Side-chain changes in a minibinder against a RelE family toxin

The starting design was an 82-residue minibinder of three helices, modelled against a type II toxin-antitoxin system RelE family toxin from Corynebacterium marambiense. It sat with its second and third helices across the target's strands and neighbouring loops. All structures and binding outcomes here are computational predictions, not assay results.

Target sequence: MSDGNFQVEFTTDAKEDLRDLDGGSQKRVAAAIKNKLAVAPQGYGHPLGSRRGGDLTGFRKLAVGDRDLSIIYEVVNGDRVVIWWVIGNRSDDECYSLT

Starting binder sequence: SQEETIRLIKEKSRLVNRIRNEEDYEIVRRVAKRLIQIIIRLDELGEDYPPEILESAKFFVRKARELEAKVEAIEAAEAAAQ

Here is the predicted structure of the unmutated complex.
Amino acid sequence: MSDGNFQVEFTTDAKEDLRDLDGGSQKRVAAAIKNKLAVAPQGYGHPLGSRRGGDLTGFRKLAVGDRDLSIIYEVVNGDRVVIWWVIGNRSDDECYSLT
Amino acid sequence: SQEETIRLIKEKSRLVNRIRNEEDYEIVRRVAKRLIQIIIRLDELGEDYPPEILESAKFFVRKARELEAKVEAIEAAEAAAQ
Repeated sequence: MSDGNFQVEFTTDAKEDLRDLDGGSQKRVAAAIKNKLAVAPQGYGHPLGSRRGGDLTGFRKLAVGDRDLSIIYEVVNGDRVVIWWVIGNRSDDECYSLT
Repeated sequence: SQEETIRLIKEKSRLVNRIRNEEDYEIVRRVAKRLIQIIIRLDELGEDYPPEILESAKFFVRKARELEAKVEAIEAAEAAAQ
């Protein structure tokens, strides 16, 4: 009945992704994490790959801003949220080749 | 669009083939992130895509997490020795 806050953890990639955002975007992402994901992470966002009938990856996606950013996260043991990445929704966000 | 879907699937195939036996932690992390970006874009386009893309992403994310844990354990041991 009463909700407890989830512990929020960040991967190294998530910390770098946040650091690379402008200050306004950092504030919006931080607010979404604090006010939505730390409180009720399964009540917000959507399972990644849900078009294929459920949670196939274990990851969830929450859109932030005018849907130009996505927080990729995982809910662990029902009491922790691991923030994996913060990703731009436009693929032309200076896509870097790994070749 | 269907052209973008085809390009994304081809990119996934190249990434998987290039790093199949990769052991460099940072390369594995970057590929896993890119595979997730591809999945996000395919979902936005509303296109069907092979389930193997999801399995590849899960595999490399798990591998990257295991490698990260090893690095953290080594760094913690070094800090304690100082």

The middle of the interface was largely hydrophobic. Binder I36 lay against target L48, F59, I72 and W85, binder I40 against target K61 and I72, and binder V61 against target F59, W84 and W85. Around them, the binder's R29, K33 and R65 formed salt bridges with the target's D13, D17 and E74, respectively.

The first step, R29I/K33W on helix 2, appeared in the model to leave the binder far worse at binding. The original side chains had paired with target D13 and D17, and neither replacement carried a charge. The variant could not be placed reliably, so losing those salt bridges is only a plausible explanation. The starting design remained the incumbent, the best so far and the basis for the next change.

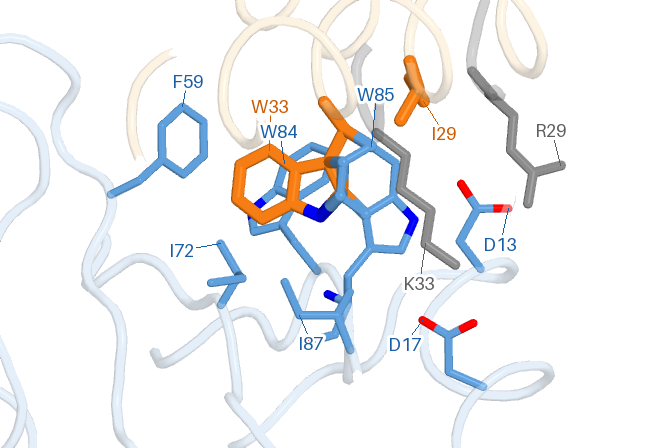
R29I/K33W near target D13, D17 and W85, with old side chains in gray, new ones in orange and target residues in blue. Only one of the repeated predictions is pictured each time, with dashes for its possible hydrogen bonds; the text goes by what most predictions agree on, which may be fewer bonds.

Under K33R/R41G, predicted binding was essentially unaffected. Arginine kept the lysine's contacts with target D17 and W85 and also reached I87 as the binder shifted. Binder R41 had only grazed target R90 and S91, so glycine presumably had little to lose there. Neither change was kept.

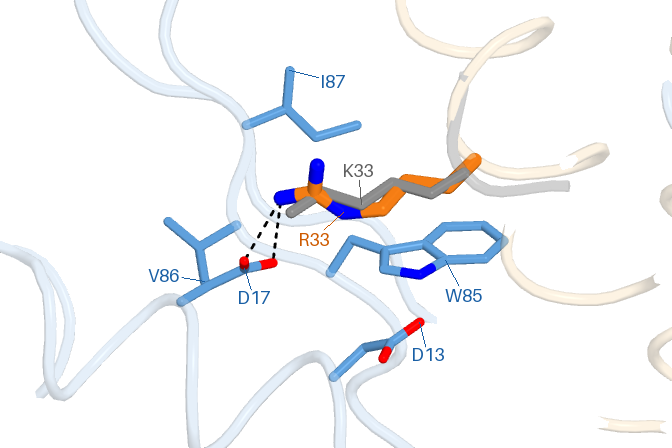
K33R beside target D13, D17, W85 and I87.

Computed binding strength for D43E/L54I seemed level with the incumbent's. The longer glutamate preserved a hydrogen bond to the backbone of target G49 and added contact with R51, while isoleucine stayed on target L56 and traded T57 for R52. Elsewhere, binder R29 and E68 let go of target T12, perhaps offsetting any gain. The starting design stayed.

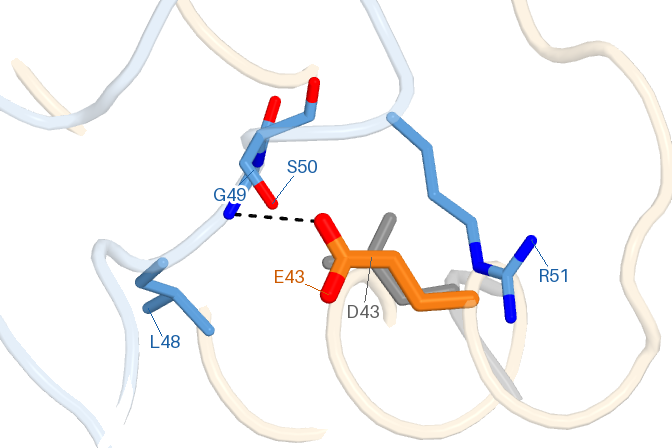
D43E beside the target loop from L48 to R51.

With I36M/V61A, the predicted verdict was improvement, and this became the incumbent. Methionine retained the isoleucine's partners and extended to target I87, while alanine held on to target W84 and W85 but gave up F59. The binder resettled, forming salt bridges from its R29 to target E16 and from its D43 to target K61. A flexible side chain and a small one may have seated the helices better than two stiff, branched ones, though their contributions were not separated.

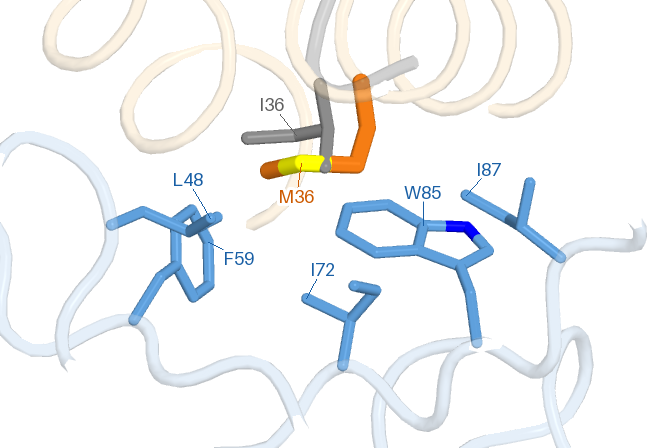
I36M among target L48, F59, I72, W85 and I87.

The K33E/R65E variant brought no predicted gain or loss and was set aside. Salt bridges to target D17 and E9 disappeared, and the new glutamates sat near like charges on target D17 and D13. However, binder E33 still leaned on target W85, and binder E65 hydrogen-bonded to target T12. Those contacts may have compensated, but neither positive charge was indispensable in this setting.

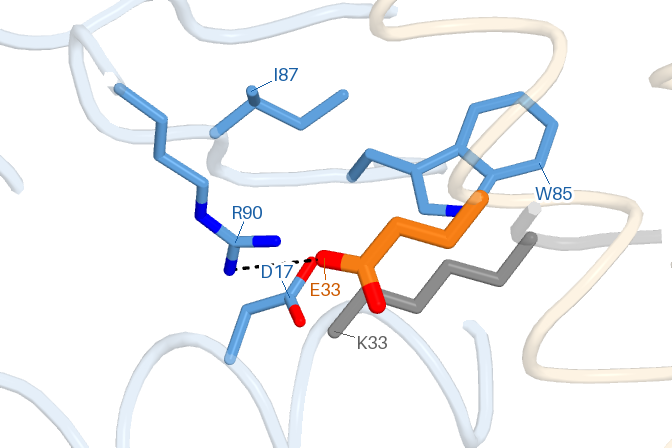
K33E near target D17, W85, I87 and R90.

In the model, E44F/L54F appeared to leave binding no better or worse, and the incumbent stood. Binder position 44 only skimmed the target with either side chain. At 54, phenylalanine touched target L48, G49 and L56, where leucine had touched L48 and T57. Extra aromatic bulk at these edges seemed merely to rearrange contacts.

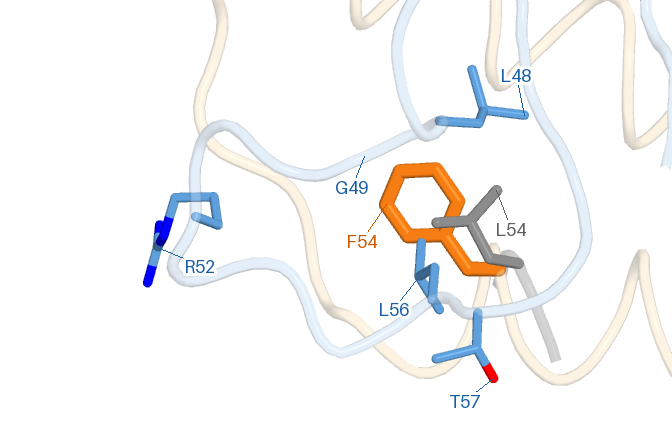
L54F beside target L48, G49, L56 and T57.

Under K33R/L54A/A61S, predicted binding was worse, and the changes were discarded. Arginine reproduced the lysine's contacts, but binder A54 reached only target L56 in place of L48 and T57, and binder S61 brought a hydroxyl to target F59 and W84. The bridge from binder D43 to target K61 also broke. Since K33R had been tolerated earlier, thinner packing at 54 or polarity at 61 seemed the likelier cause.

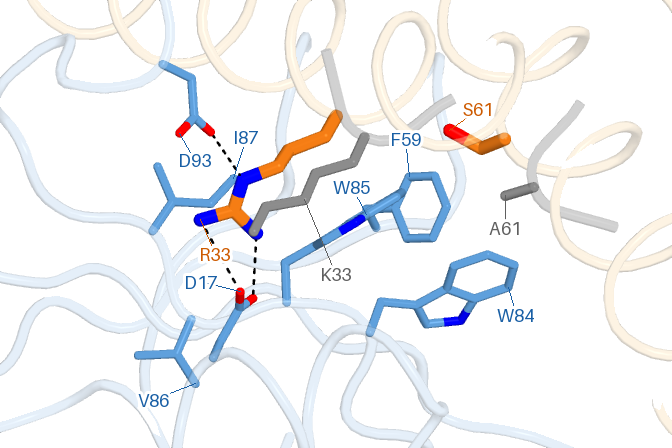
K33R and A61S with target D17, F59, W84 and W85.

Computed binding strength for K33R/D48E/E72L came out higher than the incumbent's, and all three changes were carried forward. Arginine met target D17 and W85 just as lysine had, and binder positions 48 and 72 made no lasting target contact before or after. Binder I40 moved from target L48 to I87. Arginine's flat, charged end is well suited to lying between a carboxylate and an indole ring, but the contacts did not really explain the gain.

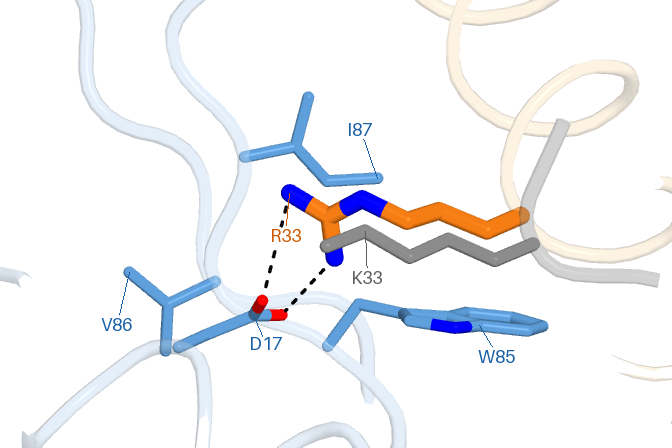
K33R beside target D17, W85, V86 and I87.

When R33E/I40D was introduced, the predicted verdict was severe impairment, and the incumbent stayed. Binder R33 had engaged target D17 and W85, and binder I40 had covered target I72 and I87, whereas the variant found no dependable binding position. Glutamate at 33 had been tolerated alongside R65E, so suspicion fell particularly on aspartate at 40, since a charge is costly to bury against isoleucines.

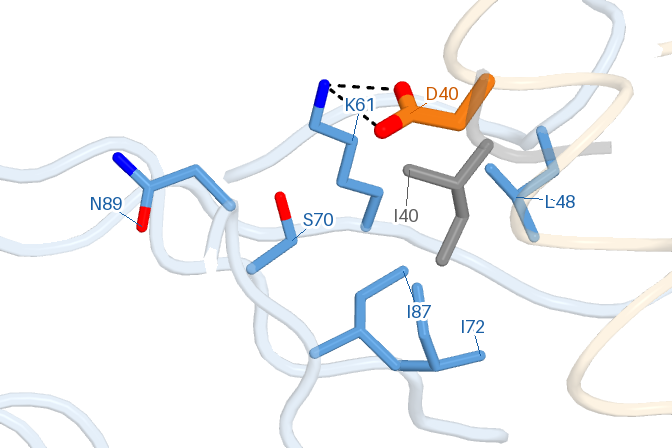
I40D with target L48, K61, I72 and I87.

The M36A/A61S variant was one to drop, with far weaker predicted binding. Methionine had spanned target L48, F59, I72, W85 and I87, while alanine reached only W85. Binder position 61 left the target's tryptophans, with serine hydrogen-bonding to the backbone of target T57 instead. The binder shifted and its R65 lost target E9, consistent with a hollowed-out hydrophobic centre no longer holding the helices in place.

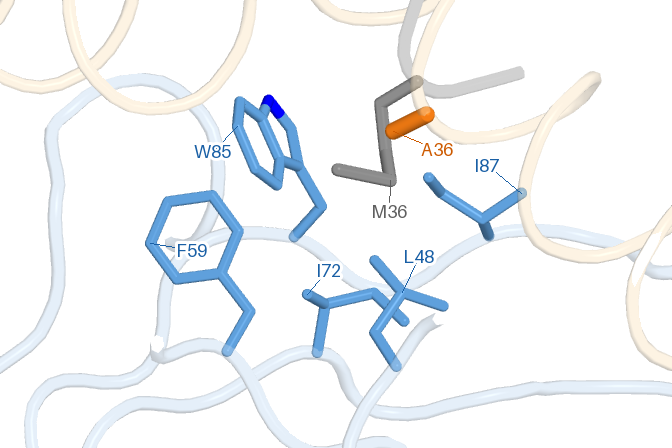
M36A among target L48, F59, I72, W85 and I87.

In the model, R33Y/E44Q appeared to make the binder worse at binding, and it was not retained. Tyrosine spread across target D13, D17, W85 and I87, and glutamine settled more closely on target N89. However, the salt bridge to target D17 became a hydrogen bond from an uncharged side chain. Broader contact apparently did not repay that exchange.

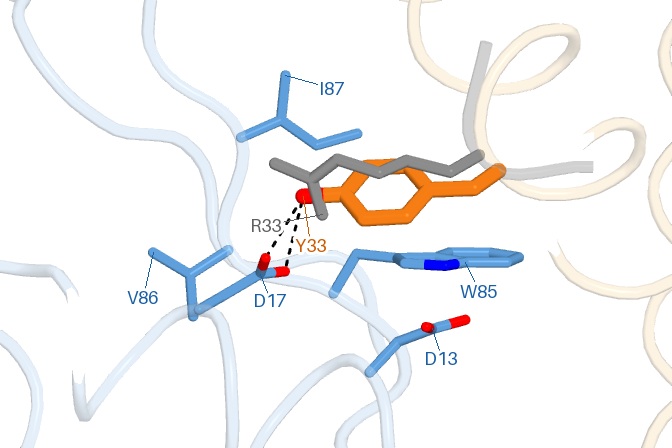
R33Y beside target D13, D17, W85 and I87.

Under D43E/E44K/A57G, computed binding was worse, leaving the incumbent in place. Binder E43 kept the bridge to target K61 and switched its hydrogen bond from target H46 to the G49 backbone. Binder K44 only brushed target R67 and N89, and glycine lost the alanine's light contact with target F59. Positive charge near an arginine, or a helix loosened by glycine, could each have contributed.

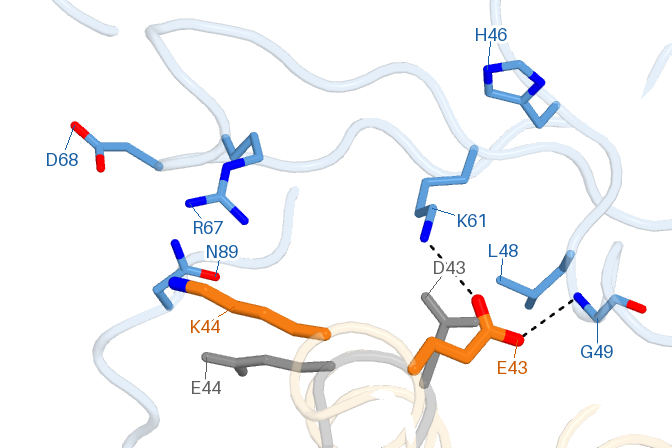
D43E and E44K near target H46, G49, K61, R67 and N89.

Predicted binding strength for E4K/R33N seemed lower than the incumbent's, so the pair was discarded. Binder position 4 had no persistent target contact in either form. Asparagine at 33 lost the bridge to target D17 and scarcely reached W85. The tolerated glutamate had at least stayed on that ring, which suggested that reach mattered here as well as charge.

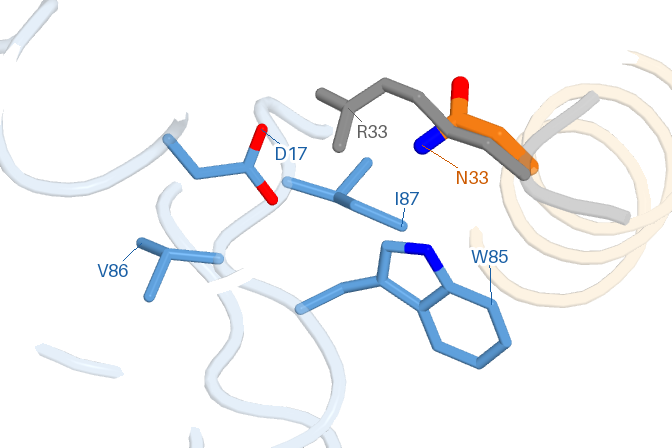
R33N near target D17, W85, V86 and I87.

With R29I/R33N/K58E, the modelled verdict was a large impairment, and nothing was kept. Binder I29 and N33 both touched target W85, but the salt bridges to target D13, E16 and D17 were gone. Glutamate at 58 stayed on target F59 while losing the lysine's hold on T57. As in the first step, removing both positive charges from this part of helix 2 was a likely cause, although K58E may have added to it.

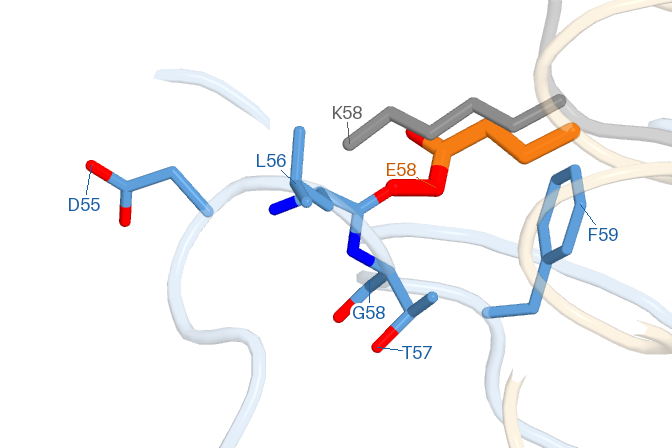
K58E beside the target loop from D55 to F59.

The E4M/R33L/R41Q variant was dropped, as it was predicted to bind far worse. Leucine lay on target W85 and I87 but could not pair with D17, and binder M4 and Q41 found no stable partners. The binder moved, pulling its M36 off target I72 and I87 and its R29 away from target E16. A purely hydrophobic residue at 33 seemed a poor match for a partly acidic site.

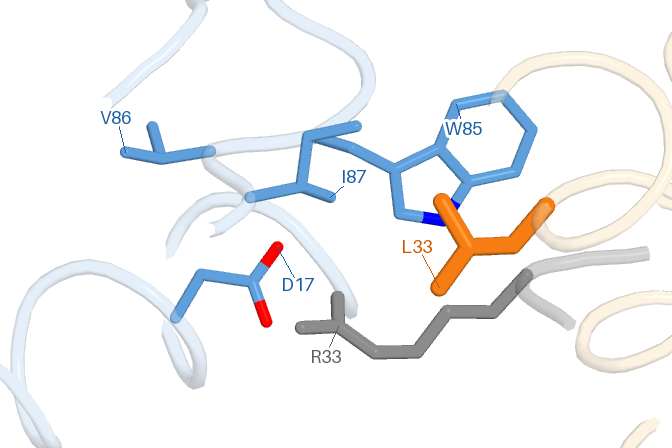
R33L near target D17, W85, V86 and I87.

In the model, I39L/K58A appeared to leave the binder better at binding, and it became the incumbent. Leucine lost the isoleucine's faint contact with target L48, while alanine still rested on target T57 and F59 without the lysine's hydrogen bond. As the binder shifted, its R29 and R33 closed onto target D13, and R33 hydrogen-bonded to the backbone of target V86, although binder M36 and I40 lost some packing. The benefit may have come from this reseating, since neither new side chain added a partner.

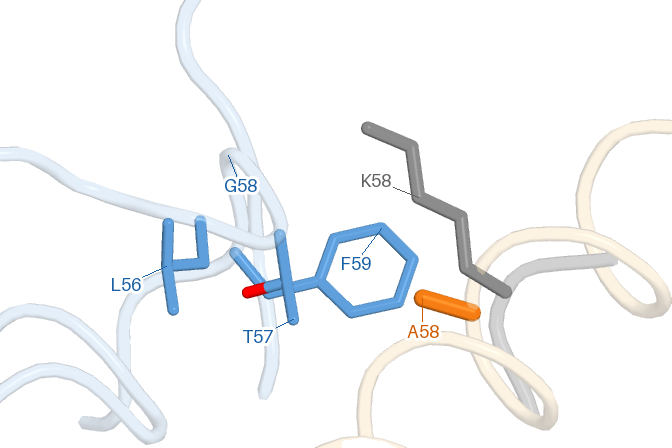
K58A beside target L56, T57, G58 and F59.

Under M36V/Q37K, predicted binding was far worse, and the incumbent held. Valine exchanged target F59 for I72 and I87, and lysine stayed on target I87 while adding a salt bridge to D93. These local contacts did not explain so large a loss. The binder did shift, taking its R33 off target D13 and the V86 backbone, so the new contacts may have come at the cost of a better overall fit.

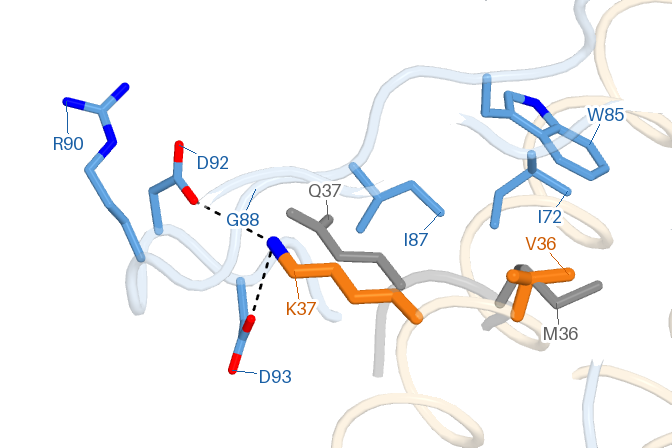
M36V/Q37K with target I72, W85, I87 and D93.

The best design overall was the one reached with I39L/K58A. It carried K33R/I36M/I39L/D48E/K58A/V61A/E72L, had a confidently modelled interface, and was predicted to bind far better than the starting design.

Final binder sequence: SQEETIRLIKEKSRLVNRIRNEEDYEIVRRVARRLMQILIRLDELGEEYPPEILESAAFFARKARELEAKVLAIEAAEAAAQ

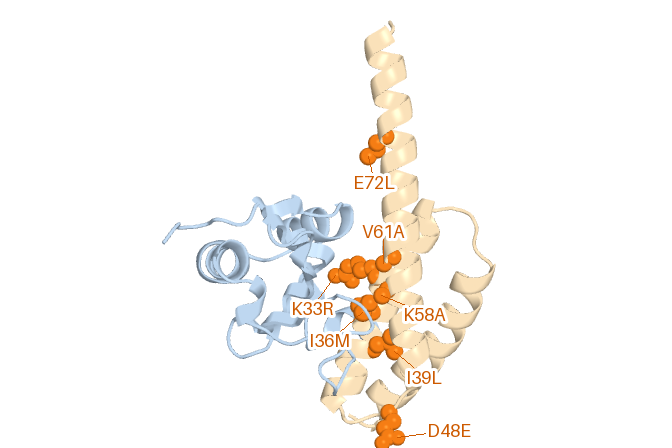
The whole final complex, with the target in pale blue, the binder in pale orange and side chains that differ from the start as orange spheres.

Against this target, the predictions favored a nonpolar centre with side chains of well-matched size. In the best design, binder M36 lay on target L48, F59 and W85, binder I40 on target L48 and I72, and binder Q37 on target I87. Helix 3 came close through small residues, with its A58 on target T57 and F59 and its A61 on target W84 and W85, while its L54 also rested on target T57.

Around that centre, they favored long, positively charged side chains that could both pack and pair with acids. Binder R29 met target D13 and E16, and binder R33 linked target D17, W85 and the V86 backbone. Binder R62 and R65 lay on target W84 while bridging to target E74 and E9, respectively. Binder E44 paired with target K61, and binder E68 hydrogen-bonded to target T12. The charge preference was not absolute, since reversing 33 and 65 together had been neutral.

The predictions disfavored designs that shortened binder M36, put aspartate at 40 or serine at 61, or replaced R33 with an uncharged residue, especially along with R29. Each of those changes came with others, so these remain inferences from combinations. Added contacts alone were a poor guide, and how the two helices sat together on the target seemed to matter more.